Side-chain changes in a minibinder against a bacterial DUF3892 domain-containing protein

The starting design was an 80-residue, three-helix minibinder that lay with its second helix across a bacterial DUF3892 domain-containing protein. All structures and all shifts in binding described here were computed, and none was checked by experiment.

Target sequence, possibly one domain of the protein: MAIRITCINKDNGFHENPNLAITHLGWIGEDGNTGKSTRLEIYNWIKNKKGEAYVADIYGNRAKVITAETYNGTQYLKTEADHSTKNNLLSLPECN

Starting binder sequence: MRERQARQIARVRRQLPQLWSEAVRRGDVELQNKVLEAYDLLEELLGILEASAGGDPELFAALDRVFAEIQARHEAVRRQ

Predicted structure:
């Protein structure tokens, strides 16, 4: 089962790597259920429980959301680069 | 050799925040994605160097290519 990431929340902190500003991600499942989870919750679900997540544009183009770590061990999320998508997590609207 | 790699990393790290801010300001998602790709390569390279394993030449070449693409796109838009 895959979830679609629809929105993010960002903190107001200083982050050299922009991905680290994301604190929460809103999502919708294939069954229509919605939720909002912390970055770490989504990270662990993908990494450790084989969860699948993606972002999509209004044209239906998808980019897979994958896990990553900074050089000093901070866990974050990013979209997989494939040159065909115009989406990234940081361009999503703020969750209400 | 190691000193040159460190200078390359430092140069890229110094310039990326300004390029990110400009990409966001312009709404240029393609440029945003290139900057994010450069950050991904930096995180990997810095992790290798902290482990004292030395740099991977293919990763340094990739960083150079991505950074050159970022600069070219930034310059082309600025001249318009």
């Amino acid at each position: 089962m895959a979830i679609r990431i629809t929105c993010i929340n960002k903190d107001n902190g200083f982050h050299e790597n922009p991905n680290l500003a994301i604190t929460h991600l809103g999502w919708i499942g294939e069954d229509g259920n919605t939720g909002k989870s912390t970055r770490l919750e989504i990270y662990n679900w993908i990494k450790n429980k084989k969860g699948e997540a993606y972002v999509a544009d209004i044209y239906g183009n998808r980019a897979k959301v994958i896990t990553a770590e900074t050089y000093n061990g901070t866990q974050y999320l990013k979209t997989e680069a494939d040159h065909s998508t115009k989406n990234n997590l940081l361009s999503l609207p703020e969750c209400n | 050799m190691r000193e040159r790699q460190a200078r390359q990393i430092a140069r890229v790290r110094r310039q990326l925040p300004q390029l990110w801010s400009e990409a966001v300001r312009r709404g240029d998602v393609e440029l945003q994605n290139k900057v994010l790709e450069a950050y991904d390569l930096l995180e990997e390279l810095l992790g290798i160097l902290e482990a004292s394993a030395g740099g991977d030449p293919e990763l340094f070449a990739a960083l150079d290519r991505v950074f050159a693409e970022i600069q070219a796109r930034h310059e082309a838009v600025r001249r318009q």

From binder helix 1, R13 formed a salt bridge with target E16, and W20 rested on target P18 and L90. Helix 2 added L36 and Y39 around that nonpolar patch. At its near end, V29 and N33 met the target loop carrying K86 and N88. Farther along, D40 bonded to target Y76 and K78, E43 to target N17 and the Y71 backbone, and L46 and E50 lay against target Y71. Each variant was built on the best design so far, called the reference, and compared with it. All changes were in the binder.

1. R13→K + W20→K + E43→P altered the partner of target E16, the ring covering target P18 and L90, and the glutamate bonded to target N17 and Y71. The variant was predicted to bind much more weakly. No reliable complex emerged. A charge on the nonpolar patch and a proline within helix 2 were both plausible causes.

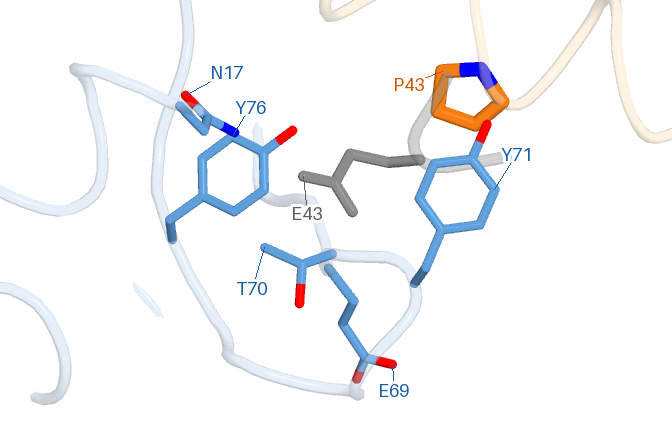
E43→P beside target N17, T70, Y71 and Y76, with the old side chain in gray, the new one in orange and target residues in blue. Each close-up shows one of several predicted models, with close polar atoms joined by dashes; some don't hold up in repeat predictions, and the text doesn't count them.

2. Q32→Y + K34→N replaced a glutamine that grazed target N88 and S91 and a lysine with no lasting target contact. The pair was predicted to weaken binding. The binder could not be placed with confidence, so contacts offered no explanation. Tyrosine may have crowded the target loop, or asparagine may have destabilized the helix.

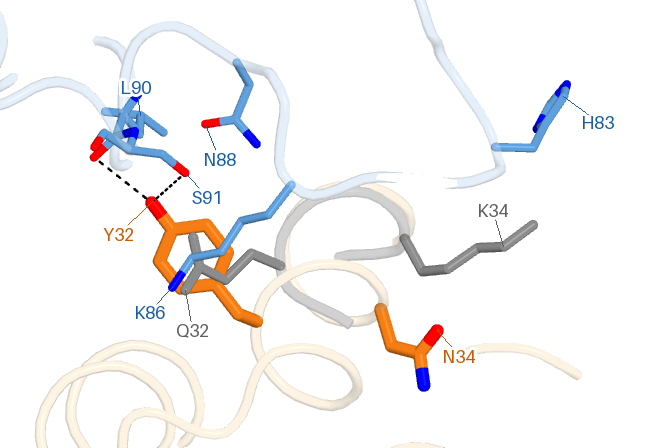
Q32→Y + K34→N, with target K86, N88, L90 and S91.

3. L31→R + E37→Q changed two helix 2 residues, neither in steady contact with the target. This variant was predicted to bind more tightly and became the reference. R31 stayed free of the target, Q37 settled against target A81, and binder N33 gained a hydrogen bond to the target N87 backbone. Removing the charge at position 37 may have let the helix sit closer to the loop, although the two changes were not tested separately.

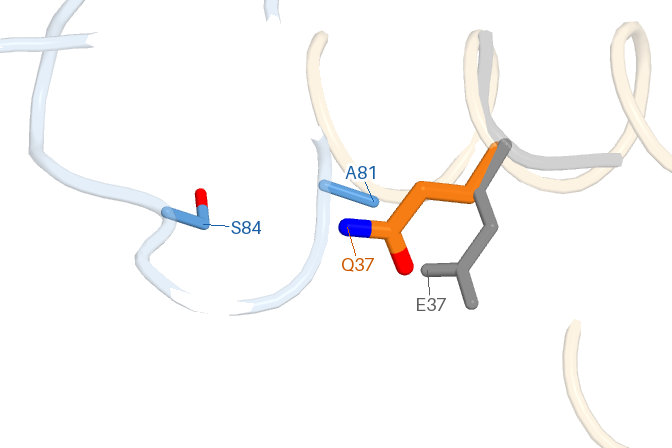
E37→Q near target A81 and S84.

4. In V29→H + Q37→V, the original valine had touched target K86 and N87, and the glutamine target A81. The changes were predicted to be very damaging. H29 only brushed target S91, and V37 scarcely reached A81. Binder N33 lost its bond to target N87 and its packing on N88, while binder E43 lost its bond to target N17. A poorer fit along the loop probably unsettled helix 2.

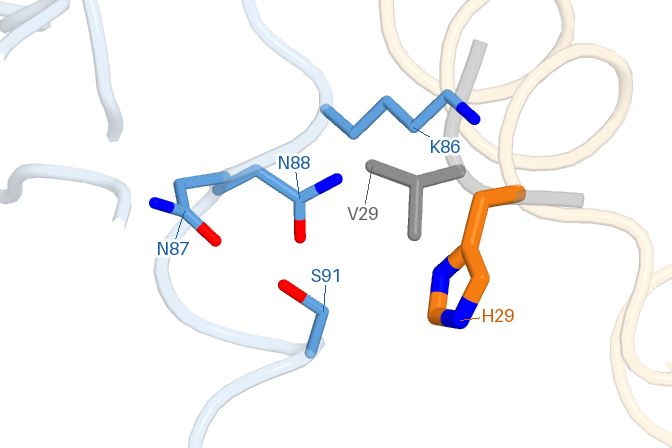
V29→H among target K86, N87, N88 and S91.

5. R13→I + D40→K + E43→A replaced the salt-bridge partners of target E16 and K78, along with the glutamate contacting target N17, T70 and Y71. The result was expected to be a far weaker binder. Its position on the target was uncertain. Isoleucine and alanine cannot make the former polar bonds, and K40 would probably repel target K78.

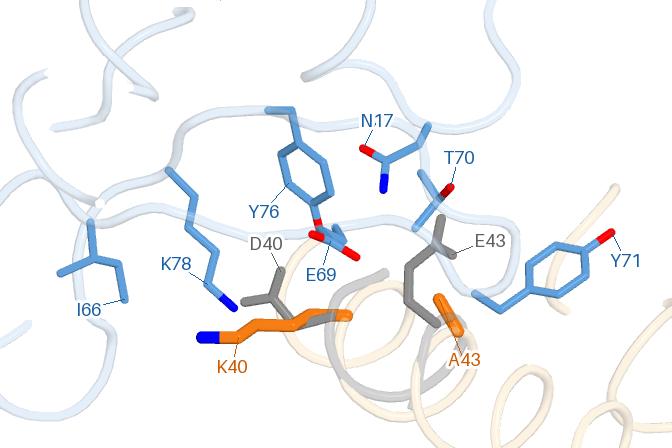
D40→K + E43→A laid onto the reference pose, with target N17, Y71, Y76 and K78.

6. W20→L + E30→M exchanged the tryptophan on target P18 and L90 and a glutamate at the fringe of target K86. Together they were predicted to be harmful. L20 reached P18 but no longer L90, and binder Y39 lost its hydrogen bond to the target E16 backbone. New packing of M30 on target K86 and of binder R13 on E16 apparently did not make up for thinner coverage of the nonpolar patch.

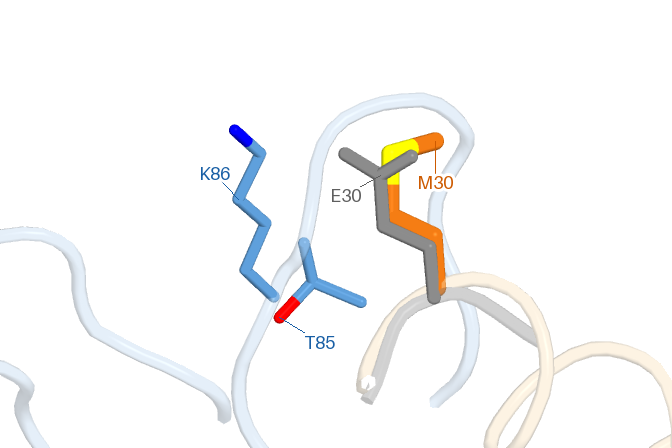
E30→M next to target T85 and K86.

7. Q32→M + N33→D + E43→D involved three hydrogen-bonding residues. In the reference, Q32 bonded to target N88, N33 to N88 and the backbone of target T85 and N87, and E43 to target N17 and Y71. The variant was predicted to bind more weakly. M32 lay on target L90 and S91, D33 hardly met N88, and D43 kept the Y71 bond but not the one to N17. Aspartate lacks the amide hydrogens that asparagine donates, which likely explained the loss of bonds to the loop.

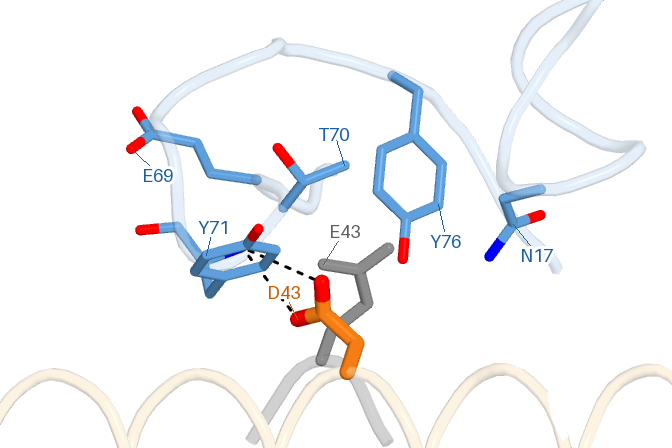
E43→D with target N17, T70 and Y71.

8. Q37→R + E43→Q + L46→I affected the residues touching target A81, target N17, T70 and Y71, and target Y71, respectively. This combination was predicted to weaken binding. R37 added a bond to the target D82 backbone, Q43 switched its bonds to target Y76 and the E69 backbone, and I46 remained on Y71. The new bonds may have drawn the binder out of position, since binder R13 lost its salt bridge and Y39 its backbone bond, both with target E16.

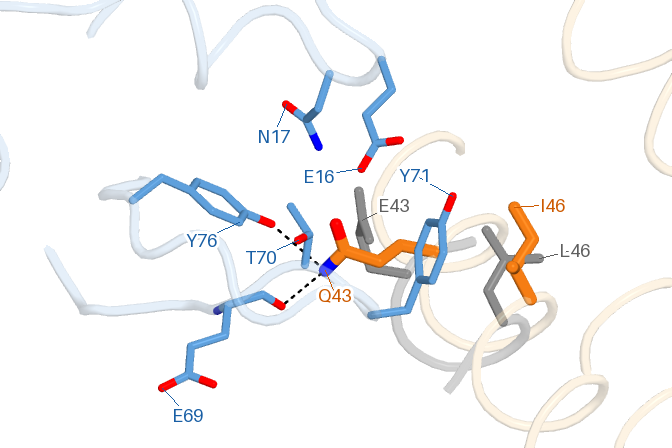
E43→Q + L46→I, with target E69, T70, Y71 and Y76.

9. R11→E + Q71→E + H74→I changed one residue in helix 1 and two in helix 3, none of which held a target contact. The variant was expected to be a stronger binder, and all three changes were carried forward. The new residues made no steady contacts either, so the interface did not explain the gain. A more stable helical bundle or a more negative overall charge may have contributed.

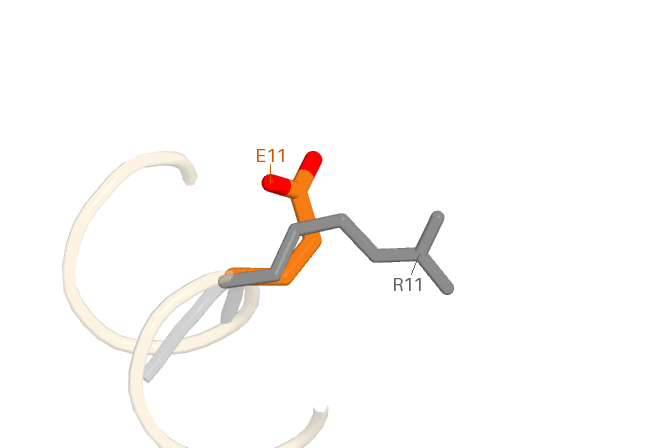
R11→E, with no target residue near enough to be drawn.

10. D40→P + L42→F replaced the aspartate paired with target K78 and a leucine that skimmed target E16. Binding was predicted to weaken sharply. No dependable pose was found. Proline was the likelier cause, because it removes the acidic group and also interrupts backbone hydrogen bonding in the middle of the main contact helix.

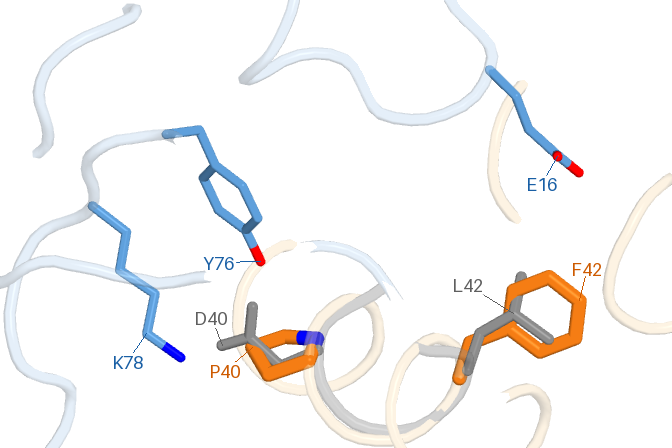
D40→P + L42→F laid onto the reference pose, with target E16, Y76 and K78.

11. E30→A + L42→F changed two residues in marginal contact with target T85 and E16, respectively. The pair was predicted to be harmless but brought no clear gain, and the reference stayed. A30 had no steady contact, F42 remained at the edge of E16, and binder Y39 stopped packing on E16. Tolerance of phenylalanine here pointed further to proline as the problem in variant 10.

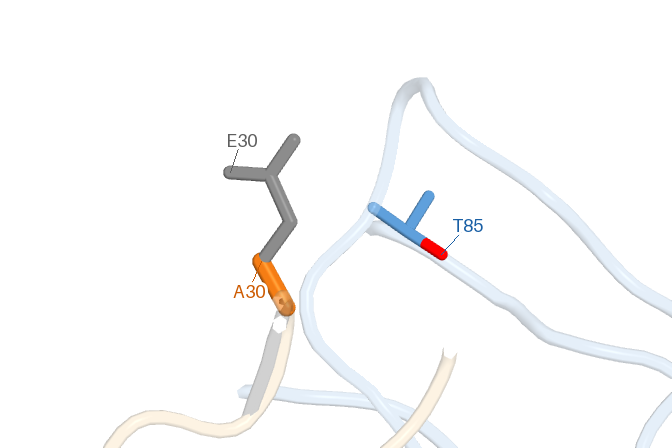
E30→A near target T85.

12. V29→F + D40→E enlarged the valine on target K86 and N87 and lengthened the acid paired with target K78. The variant was predicted to bind far more weakly. E40 preserved the salt bridge, while F29 lay on K86 and target S91 and left N87. Binder Q32 and N33 lost their hydrogen bonds to target N88 and N87, respectively. As in variant 4, a ring at position 29 seemed to pry the helix from the loop, although E40 could have contributed.

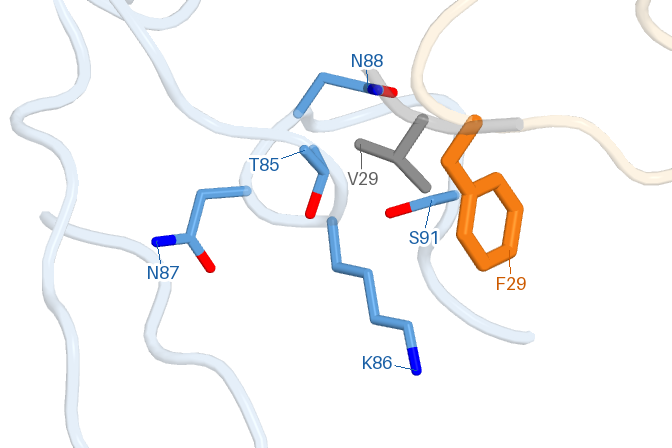
V29→F beside target K86, N87, N88 and S91.

13. R13→V + E30→R + L36→G altered the partner of target E16, a residue just within reach of target T85, and the leucine seated among target P18, N88 and L90. These changes were predicted to be highly damaging. Modelling gave no trustworthy arrangement of the two chains. Glycine would leave a hollow at the center of the interface and loosen the helix, probably compounding the loss of the salt bridge.

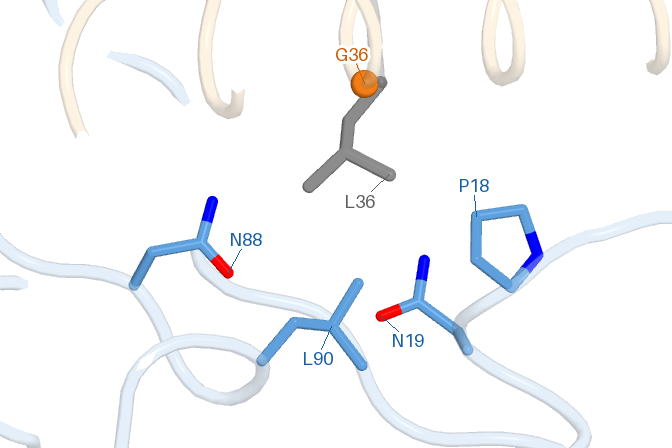
L36→G with target P18, N19, N88 and L90.

14. L36→Q + Q37→R changed the same central leucine and its neighbor on target A81. A weaker binder was expected from this pair. Q36 formed a hydrogen bond with target N19 but gave up the packing on target P18, N88 and L90, while R37 stayed on A81. Binder Q32 and Y39 also lost their bonds to target N88 and E16. A polar bond appeared to be a poor substitute for nonpolar burial here.

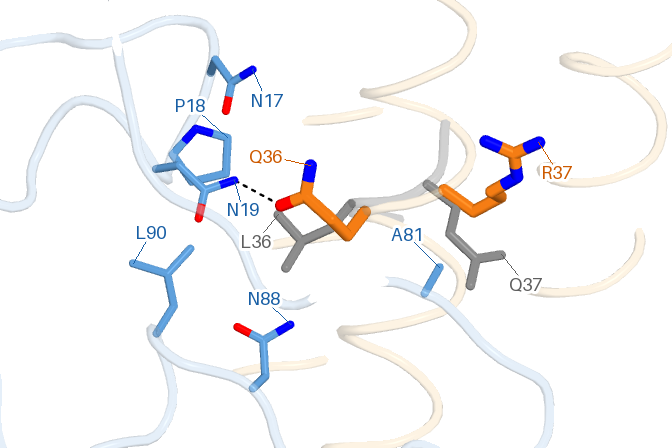
L36→Q + Q37→R, with target P18, N19, A81 and L90.

15. D40→I + E43→S replaced the two acids facing target K78 and target N17, T70 and Y71. The variant was predicted to bind much more weakly. It could not be positioned reliably. Together with variant 5, this suggested that the polar surface around the target strands poorly tolerated losing both acids, although their separate shares remained unknown.

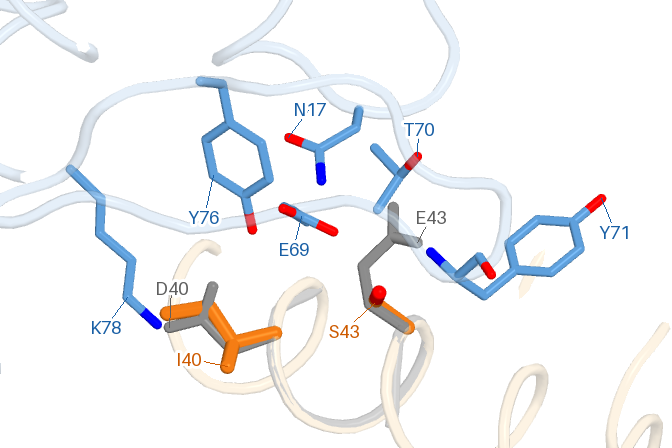
D40→I + E43→S laid onto the reference pose, with target N17, T70, Y71 and K78.

16. Y39→N + E50→T changed a tyrosine that spanned target E16, N17 and P18 and bonded to the E16 backbone, and a glutamate that by then only grazed target Y71. The changes were predicted to be severely harmful. The binder adopted a different pose, with N39 against target I58 and T50 making no steady contact. The broad tyrosine ring had probably helped to fix the original orientation.

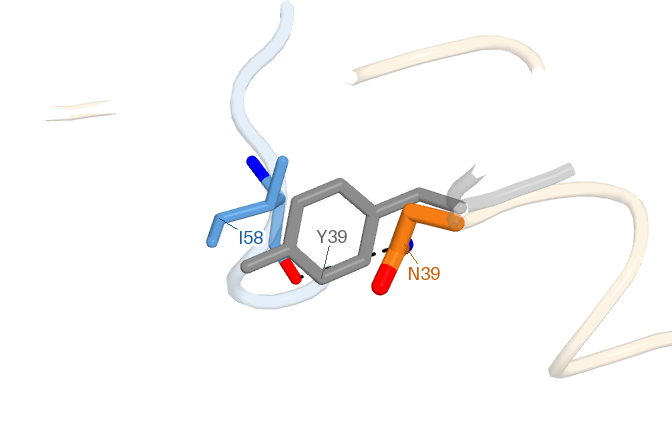
Y39→N with target I58, the reference binder laid onto the variant's pose.

17. W20→F + V29→L + E43→Y reached three parts of the target: the P18 and L90 patch, the loop at K86 and N87, and the site formed by N17, T70 and Y71. The variant was expected to be a much weaker binder. F20 kept both partners, and L29 traded N87 for target S91. Y43 packed broadly and bonded to N17 but not to the Y71 backbone, while binder L36 came off target N88. So much packing survived that the contacts explained the size of the loss only in part, though extra bulk at positions 29 and 43 was a plausible cause.

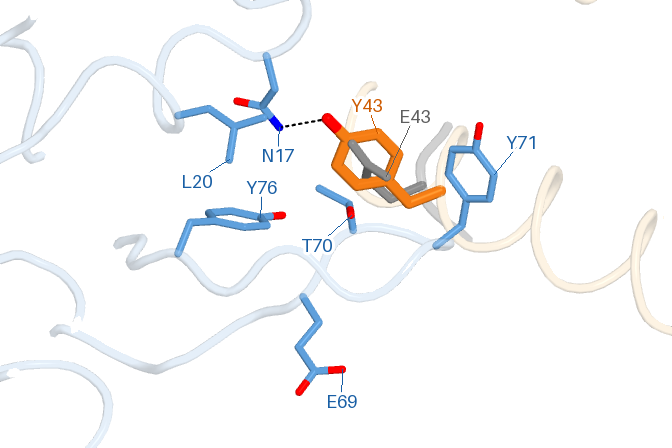
E43→Y among target N17, T70, Y71 and Y76.

18. E30→A + A38→I + L46→Y replaced a glutamate that brushed target T85, an alanine without steady contact, and the leucine on target Y71. The set was predicted to strengthen binding and became the reference. Y46 retained Y71 and also packed against and hydrogen-bonded to target E16, whereas A30 and I38 added no contacts. Binder Y39 lost its bond to the E16 backbone, and binder E43 its bond to target N17, so neither bond appeared essential. Bridging by Y46 was the likeliest source of the gain, although it was not tested alone.

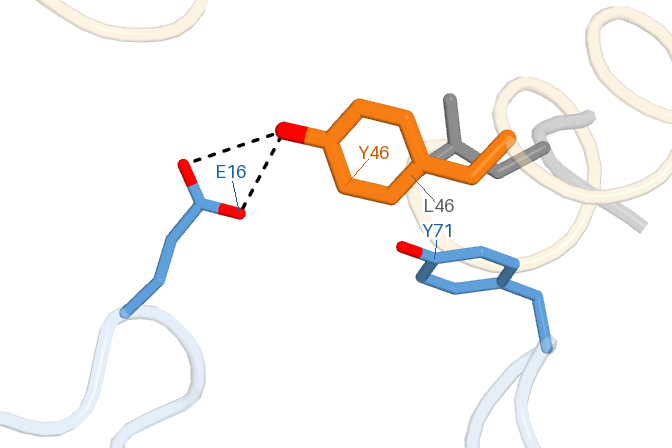
L46→Y with target E16 and Y71.

19. L36→Y + L42→R changed the leucine resting on target P18, N88 and L90 and the one at the margin of target E16. The pair was predicted to weaken binding greatly. No convincing complex was obtained. Tyrosine was probably too large for the space that L36 filled, though an effect of R42 could not be excluded.

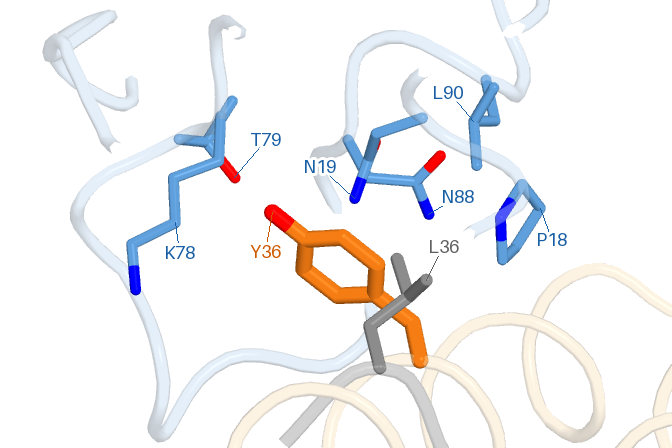
L36→Y with target P18, N19, K78, N88 and L90.

The best design was variant 18, which was predicted to bind far more tightly than the starting design and had a confidently modelled interface. It carried L31→R + E37→Q from variant 3, R11→E + Q71→E + H74→I from variant 9, and its own E30→A + A38→I + L46→Y.

Final binder sequence: MRERQARQIAEVRRQLPQLWSEAVRRGDVARQNKVLQIYDLLEELYGILEASAGGDPELFAALDRVFAEIEARIEAVRRQ

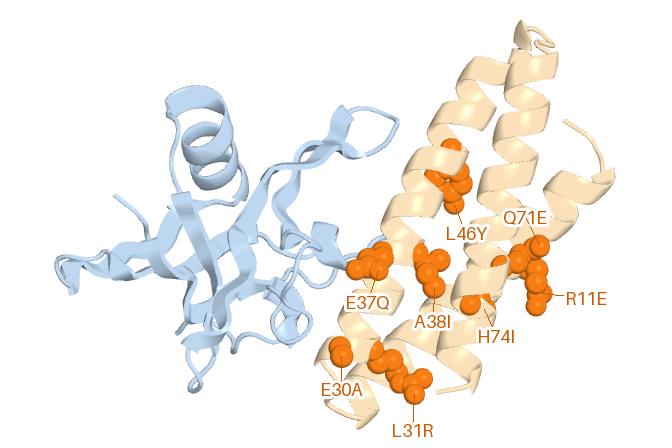
The whole final complex, with the target in pale blue, the binder in pale orange and side chains that differ from the start as orange spheres.

Overall, the predictions favored a binder that covered target P18 and L90 with a closely fitted nonpolar center: tryptophan at position 20, leucine at 36 and a tyrosine ring at 39 extending over target E16 and N17. Along the target loop from T85 to N88, they favored a compact valine at 29 and hydrogen-bonding amides at 32 and 33, with a neutral glutamine at 37 nearby. The preferred polar anchors were arginine at 13 for target E16, aspartate at 40 for target K78, and glutamate at 43 for the target Y71 backbone. Tyrosine at 46 suited the space between target E16 and Y71.

The predictions disfavored variants with proline in helix 2, larger residues at 29, a tiny, polar or bulky replacement at 36, loss of the ring at 39, or removal of both acids at 40 and 43. Because every variant combined changes, these preferences were inferred from patterns. The predicted gains all came from variants that left the central residues in place and changed the rim of the interface or positions outside it.